# A minibinder against an octopus poly(ADP-ribose) polymerase

How do you hold on to a patch of protein that is mostly loops and full of charge? Our site, on a poly(ADP-ribose) polymerase from Octopus, mixes arginines and aspartates with tyrosine rings and an exposed proline. Water already suits the charged groups well, so a binder has to offer them good partners while also covering the nonpolar surface in between.

Here is the target, which may be one domain of the full protein: MGDKELIKIVPVTSGSEYDDIQATFRRNLPSYRIIKIERIQNKTLCQRYKALKEQFEAENPKITNEVDGLWHGTTAECVERINRYGFNCRYCSKNGTYGEGVYFAKSIRYSADDTYSTPDHHKIKTIYKCSVLVGRVIQGQRRLKVLHGSYNSAVDDIQRPDIYVTFDDSQAYPNYLITFSKALVTL

And here is our starting minibinder, 67 residues with three helices: SEYTKEFSKFSKEELEIINEILHEIDMELRHLKDKLGPNASKEIKDKIQKKLSIVDEMFSDAVEVMQ

Here is the predicted structure of the unmutated complex.
Amino acid sequence: MGDKELIKIVPVTSGSEYDDIQATFRRNLPSYRIIKIERIQNKTLCQRYKALKEQFEAENPKITNEVDGLWHGTTAECVERINRYGFNCRYCSKNGTYGEGVYFAKSIRYSADDTYSTPDHHKIKTIYKCSVLVGRVIQGQRRLKVLHGSYNSAVDDIQRPDIYVTFDDSQAYPNYLITFSKALVTL
Amino acid sequence: SEYTKEFSKFSKEELEIINEILHEIDMELRHLKDKLGPNASKEIKDKIQKKLSIVDEMFSDAVEVMQ
């Protein structure tokens, strides 16, 4: 199965998709401007994600299993691999406070920090807006590699989750890639 | 909301600097939360979360005034 045939990177230039992301940036990142928004259409990843979603819904019928609009900041170097392979174990945090998985934040300000959305040599930054199958969550811990029982993801705080950590390659889908930079301000 | 009146006294340039400071405070609070880890006491976690909420409110009010 050829990867090129199954992957499309579609510009988003108007409409509710654009307006929603622009409003989030204006509200949370007022010193930045959006350079472009791209919808990631990867049939293989999407099929795997939907299959896992159905599994979670069957396993956890009384809870909301999916969270939309979680953020993952990344470097420009990682973009091509994420678009092709998603958030697989290559992106697992080995030293993460809440487990050795892939990290997604509710707060865009957290993920858009230079630590996570690292600027390239032109000061261009990248961030993904993702759907994440969180399922039944457990309190995250350092060195957590495998979830026991019926748990599907780990969080920073059970009472007020802000960080979600996934451990299955199909648990997150990179819906949108946003390329952005600081707005130039004349002083 | 609560800070909008106070922030209306500042120029847009001053509010941009205030928002950079608020962002830095937000990130330091989040890094502290991460360093303390999941086993920090409920009292410490609640105090950090309350300060994060205050910073978020200040940030949002400053943005509202600038726009």

Nothing here has been assayed: the structures and all effects on binding are a model's predictions.

At the outset, the binder's second helix runs past the target's Arg109, Tyr110 and Asp113, then on toward Tyr98 and Asp156. The third helix stretches from the target's Arg160 to its Pro30. A script chooses the mutations, and each variant is built on the best design so far and compared with it. Mutated positions always belong to the binder.

## Along the second helix

We begin with Arg30→Tyr, under which predicted binding is severely impaired. The binder's arginine lies against the target's Tyr110 and forms a salt bridge with its Asp162. With tyrosine there, the model finds no convincing placement for the binder. Perhaps the starting design cannot spare that charge pair, but we have no reliable new contacts to inspect.

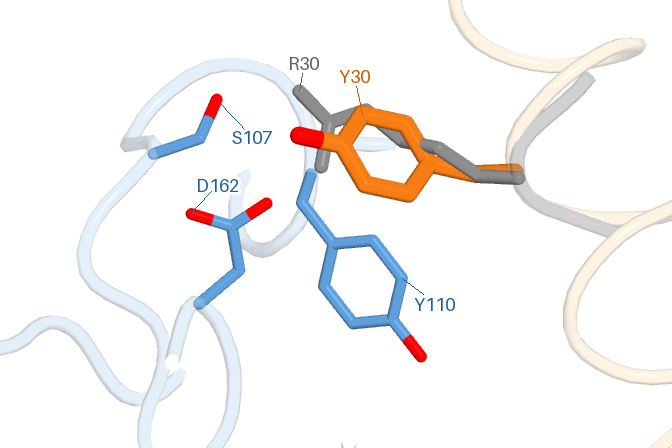
Arg30→Tyr near the target's Ser107, Tyr110 and Asp162, with the old side chain gray, the new one orange and target residues blue. Here and below, any dashes link polar atoms that lie close in one sampled model; the text goes by what most predictions agree on, which may be fewer bonds.

The Glu13→Thr variant is predicted to engage the target less strongly than the starting design. Neither side chain keeps a consistent contact with the target, so the interface offers no explanation. Threonine branches close to the backbone and is less comfortable in a helix than glutamate, which might contribute.

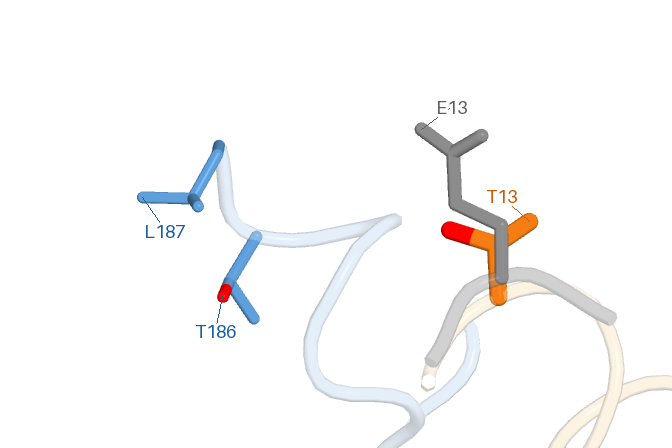
Glu13→Thr, with the target's Thr186 and Leu187.

With His23→Leu, modelled binding suffers. The histidine rests on the target's Arg109 and hydrogen-bonds to its Asp113. Leucine still reaches the arginine, but a hydrocarbon side chain has no hydrogen bond to offer a carboxylate. We can infer that this position needs polarity as well as bulk.

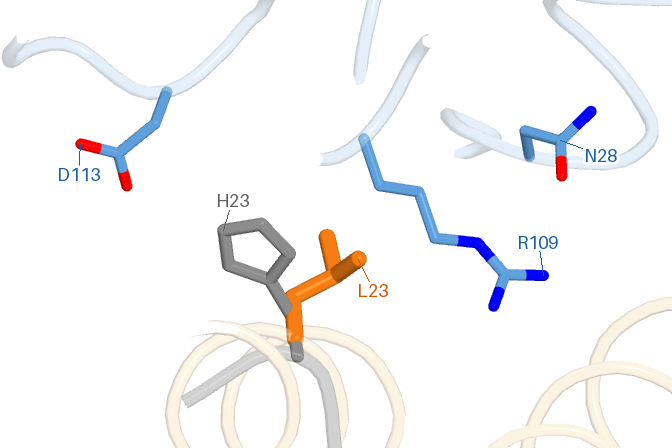
His23→Leu, with the target's Asn28, Arg109 and Asp113.

Under Glu16→Tyr, predicted binding is improved. The glutamate has no lasting partner, whereas the tyrosine settles against the target's Pro30, Ser31 and Val185. Aromatic rings pair well with proline, whose own ring offers a compact, largely nonpolar face. That added surface apparently outweighs the loss of a backbone hydrogen bond between the binder's Asp34 and the target's Arg142. We carry Tyr16 forward.

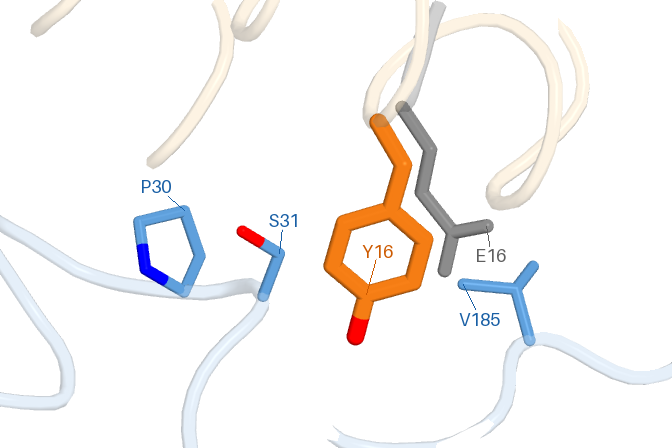
Glu16→Tyr, with the target's Pro30, Ser31 and Val185.

The Lys33→Tyr variant is expected to engage the target far less strongly than the best design so far. The lysine, near the end of the second helix, forms a salt bridge with the target's Asp156, and without it the complex has no dependable arrangement. Tyrosine both removes the charge and puts a rigid ring in place of a flexible chain. Either could be the trouble.

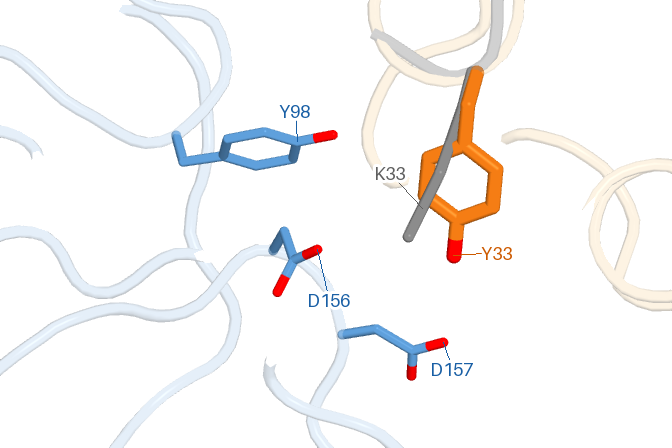
Lys33→Tyr, laid onto the earlier design's pose, with the target's Tyr98, Asp156 and Asp157.

As for Asn19→Lys, computed binding suffers badly. The asparagine only grazes the target's Pro30, yet the lysine variant cannot be placed with any confidence. So light a contact hardly explains so large an effect. A long, charged chain may be awkward beside the proline, but that is a guess.

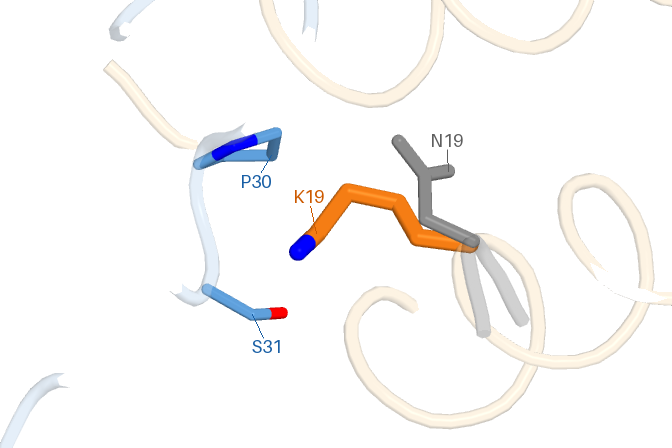
Asn19→Lys, with the target's Pro30 and Ser31.

## Position 13 and the connecting loop

Now take a pair, Glu13→Asp/Pro38→Met, under which predicted binding is heavily impaired. In the best design so far, Glu13 has come to lie against the target's Leu187, and the shorter aspartate loses that contact. Pro38, in the loop between the second and third helices, sits on the target's Gln139, while methionine reaches both Gln139 and Gln141. The binder's Asp34 also gains a backbone hydrogen bond with the target's Thr97. These contacts do not account for the decline, and this variant alone cannot tell us which mutation is responsible.

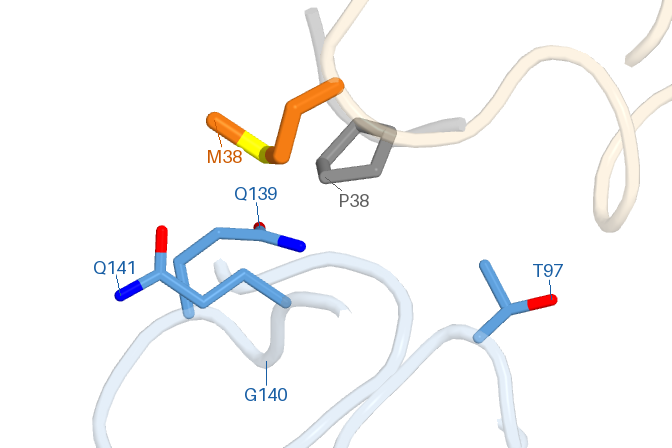
Pro38→Met, with the target's Thr97, Gln139, Gly140 and Gln141.

The variant with Glu13→Asp alone is predicted to engage the target about as strongly as the best design so far. Aspartate merely brushes the target's Thr186 and Leu187, and the binder's His23 slips off the target's Arg109, at no evident cost. This points to Pro38→Met as the likely problem in the pair. Proline restricts the backbone, and the loop may need that stiffness more than it needs extra reach. We keep both original residues.

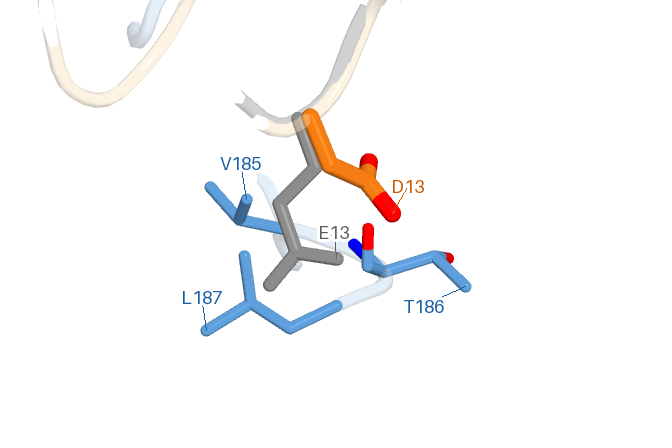
Glu13→Asp, with the target's Val185, Thr186 and Leu187.

For Glu13→Leu, modelled binding is essentially unaffected. Leucine leans on the target's Leu187 just as glutamate does. You might expect a leucine pair to pay off, but this contact lies at the very end of the target chain, where it may be too exposed to matter much.

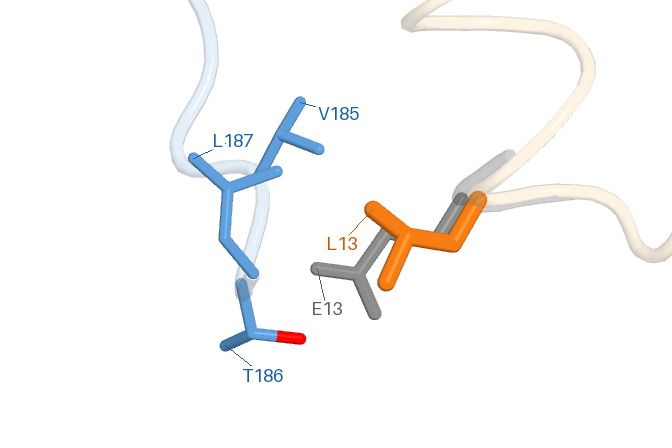
Glu13→Leu, with the target's Val185, Thr186 and Leu187.

Under Glu13→Arg, predicted binding is preserved. Arginine also lies against the target's Leu187. Elsewhere, the binder's Asp34 gains the backbone hydrogen bond with the target's Thr97 but stops resting on Tyr98, and the binder's Gln67 loses its packing against the target's Arg26. Charge at position 13 thus seems unimportant, although the earlier threonine warns us that not every residue will do. Glu13 stays.

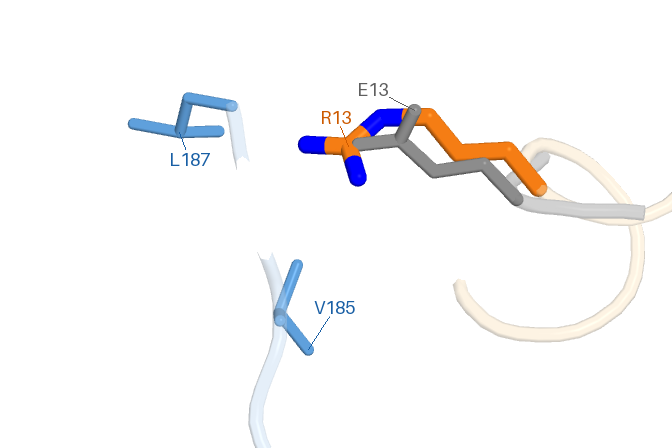
Glu13→Arg, with the target's Val185 and Leu187.

## The middle of the second helix

The Met27→Val variant is computed to engage the target much less strongly than the best design so far. The binder's methionine lies across the target's Tyr110 and Asp113, in the heart of the site. With valine, no trustworthy complex emerges. Methionine is long, unbranched and adaptable, and short, branched valine probably cannot fill the same space.

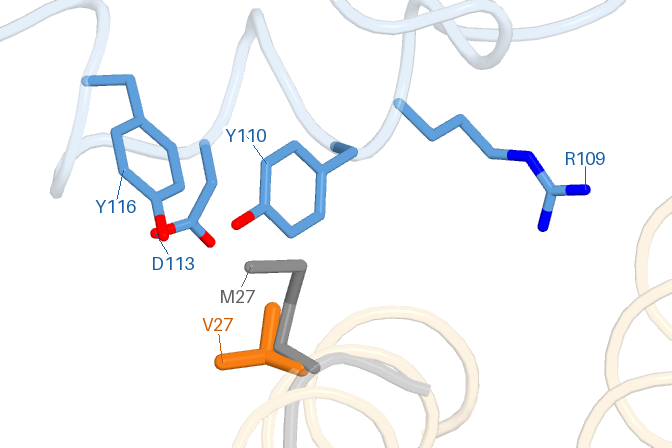
Met27→Val, laid onto the earlier design's pose, with the target's Arg109, Tyr110, Asp113 and Tyr116.

Next door, with Asp26→Glu, predicted binding improves. The binder's aspartate has no regular partner, but glutamate forms a salt bridge with the target's Arg109. The charge is the same, so the likely difference is reach: one more methylene brings the carboxylate to the arginine. Glu26 joins Tyr16 in the best design so far.

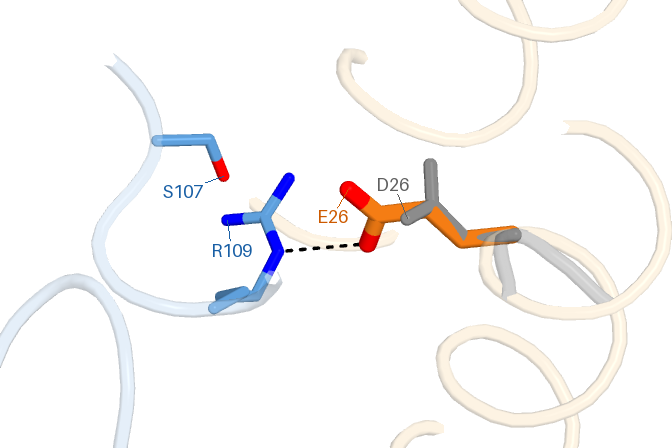
Asp26→Glu, with the target's Ser107 and Arg109.

## The third helix and its neighbours

Under Glu13→Asp/Asp46→Glu, modelled binding is preserved. Aspartate at position 13 maintains the contact with the target's Leu187, and the backbone hydrogen bond between the binder's Asp34 and the target's Thr97 reappears. The binder's Asp46 pairs with the target's Arg160 in the starting design, but by now it has no stable contact, and glutamate finds none either. Lengthening an acid presumably helps only when it then meets a partner. Neither mutation is kept.

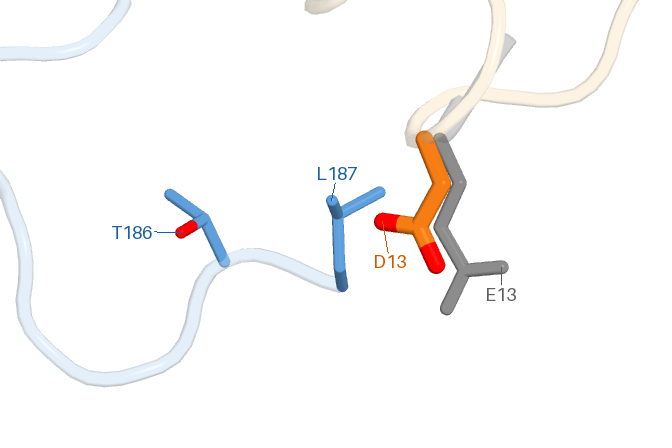
Glu13→Asp from the paired variant, with the target's Thr186 and Leu187.

The Gln67→Leu variant is expected to engage the target about as strongly as the best design so far. This glutamine, at the binder's tip, rests on the target's Arg26 and hydrogen-bonds to its backbone. Leucine gives up the bond and makes only glancing contact. Chain ends tend to be mobile, which may be why the loss matters so little. We retain the glutamine.

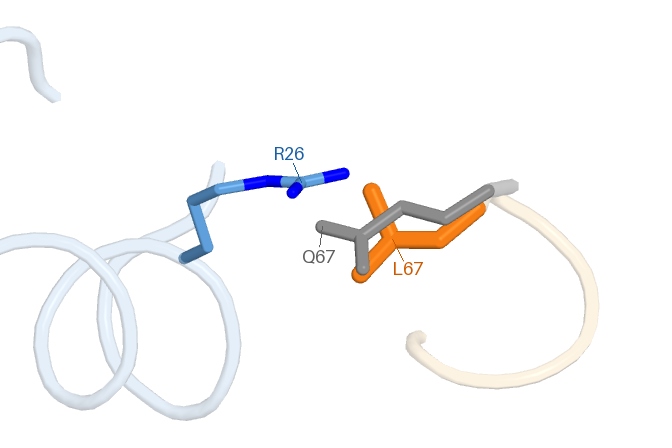
Gln67→Leu, with the target's Arg26.

With Arg30→Tyr/Gln49→Arg, predicted binding improves. The binder's Tyr30 lies against the target's Tyr110 and Asp162, and a hydrogen bond to that aspartate replaces the old salt bridge. On the third helix, Gln49 simply rests on the target's Arg160. Arginine keeps that contact while adding a salt bridge to Asp157 and a hydrogen bond to Gln159. The binder's Pro38 also gains contact with the target's Gly140.

Remember that Arg30→Tyr alone fares very poorly in the starting design. Here it has Arg49 for company, as well as Tyr16 and Glu26. Those other contacts may hold the binder so that the ring can settle, but we cannot divide the credit between the two new mutations. Both go forward.

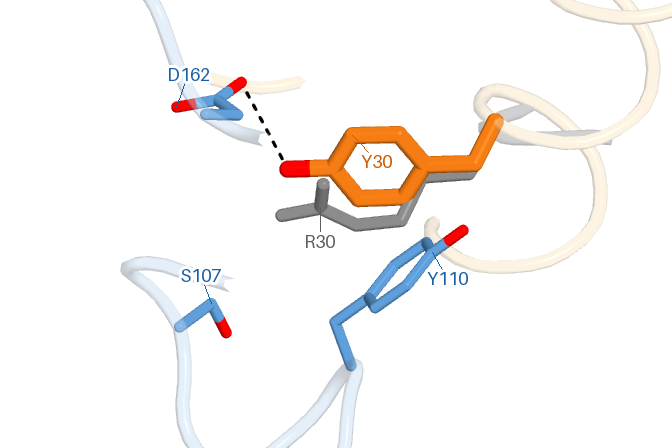
Arg30→Tyr from the paired variant, with the target's Ser107, Tyr110 and Asp162.

Under Lys45→Asp/Asp56→Asn, computed binding is sharply impaired. The binder's Lys45 just skims the target's Gln139, whereas aspartate puts a negative charge near the target's Asp157. At position 56, asparagine reduces a salt bridge with the target's Arg109 to a hydrogen bond. The binder also loses the packing of Tyr30 on the target's Asp162 and the hydrogen bond from Asn39 to the target's Gln141. Both mutations look electrostatically unfavourable, and we cannot say which costs more.

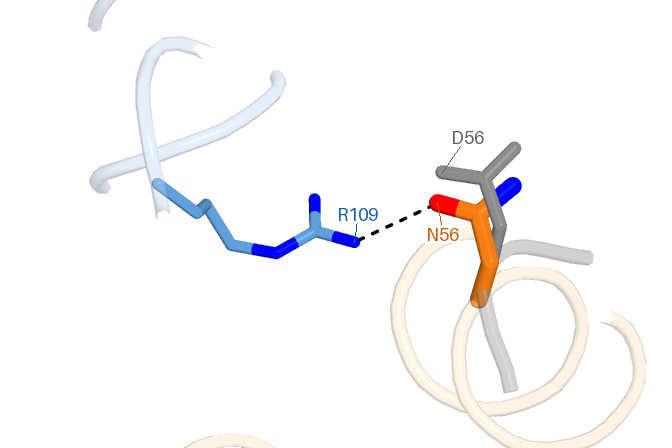
Asp56→Asn, with the target's Arg109.

## Position 27 and the first helix

The Met27→Trp variant is predicted to engage the target far less strongly than the best design so far. Tryptophan keeps methionine's contacts with the target's Tyr110 and Asp113 and extends to Thr115 and Tyr116. Hydrogen bonds also appear from the binder's Glu20 to the target's Ser31 and, through backbone, between the binder's Asp34 and the target's Arg142. But the binder's His23 no longer packs against Asp113, nor its Tyr30 against Asp162. The big ring seems to unseat its neighbours. Taken with valine, this suggests that position 27 needs a particular size and flexibility.

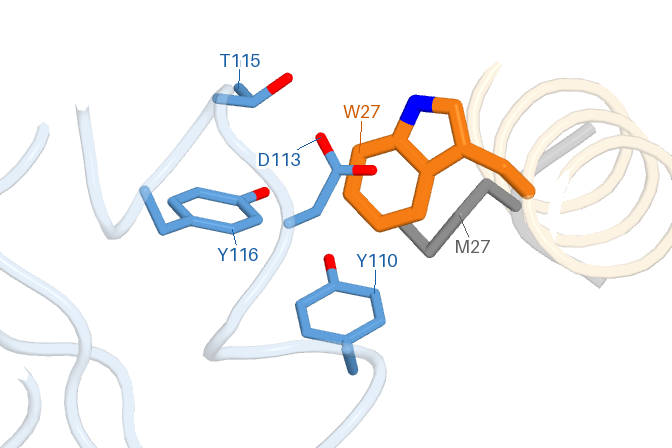
Met27→Trp, with the target's Tyr110, Asp113, Thr115 and Tyr116.

In the case of Ser8→Lys, modelled binding is effectively unaffected. The position is on the first helix, away from the interface, and neither residue makes a sustained contact with the target. The mutation is not kept.

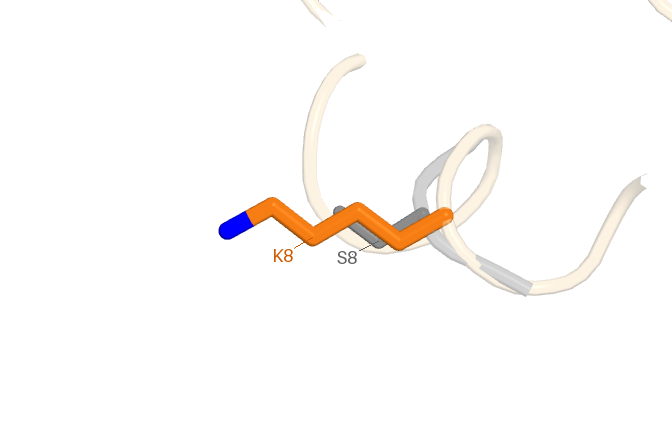
Ser8→Lys, with no target residue close enough to be drawn.

## The interface as a whole

Our best design overall carries Glu16→Tyr/Asp26→Glu/Arg30→Tyr/Gln49→Arg. It is predicted to bind far better than the starting design, and its interface is modelled with confidence.

Its sequence is: SEYTKEFSKFSKEELYIINEILHEIEMELYHLKDKLGPNASKEIKDKIRKKLSIVDEMFSDAVEVMQ

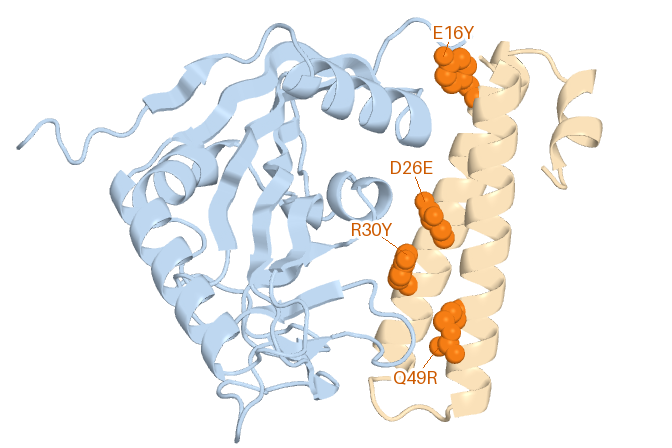
The final complex, with the target pale blue, the binder pale orange and the side chains that differ from the start as orange spheres.

So what does this target want? At the centre, the predictions favor a flexible methionine at binder position 27 against the target's Tyr110, and a hydrogen-bonding histidine at 23 facing its Asp113. They favor acids that can reach the target's Arg109, here the binder's Glu26 and Asp56. Toward the target's Asp156 and Asp157 they favor long, positive side chains, the binder's Lys33 and Arg49. Tyrosine at binder position 30 suits the target's Asp162, though only in the company of the other retained mutations, and the evidence for Arg49 and Asp56 likewise involves paired changes.

Over the target's Pro30, the predictions favor an aromatic ring at binder position 16, alongside the binder's Phe59, Val63 and Met66, which are never varied. In the binder's loop, they favor keeping Pro38, next to an Asp34 that hydrogen-bonds to the target's Tyr98. Binder positions 8, 13 and 67 appear to offer little gain.

They argue against valine or tryptophan at binder position 27, leucine at 23, tyrosine at 33, lysine at 19, threonine at 13 and, probably, an acid at 45. Above all, they favor side chains whose length and chemistry match a particular partner without disturbing the contacts next door.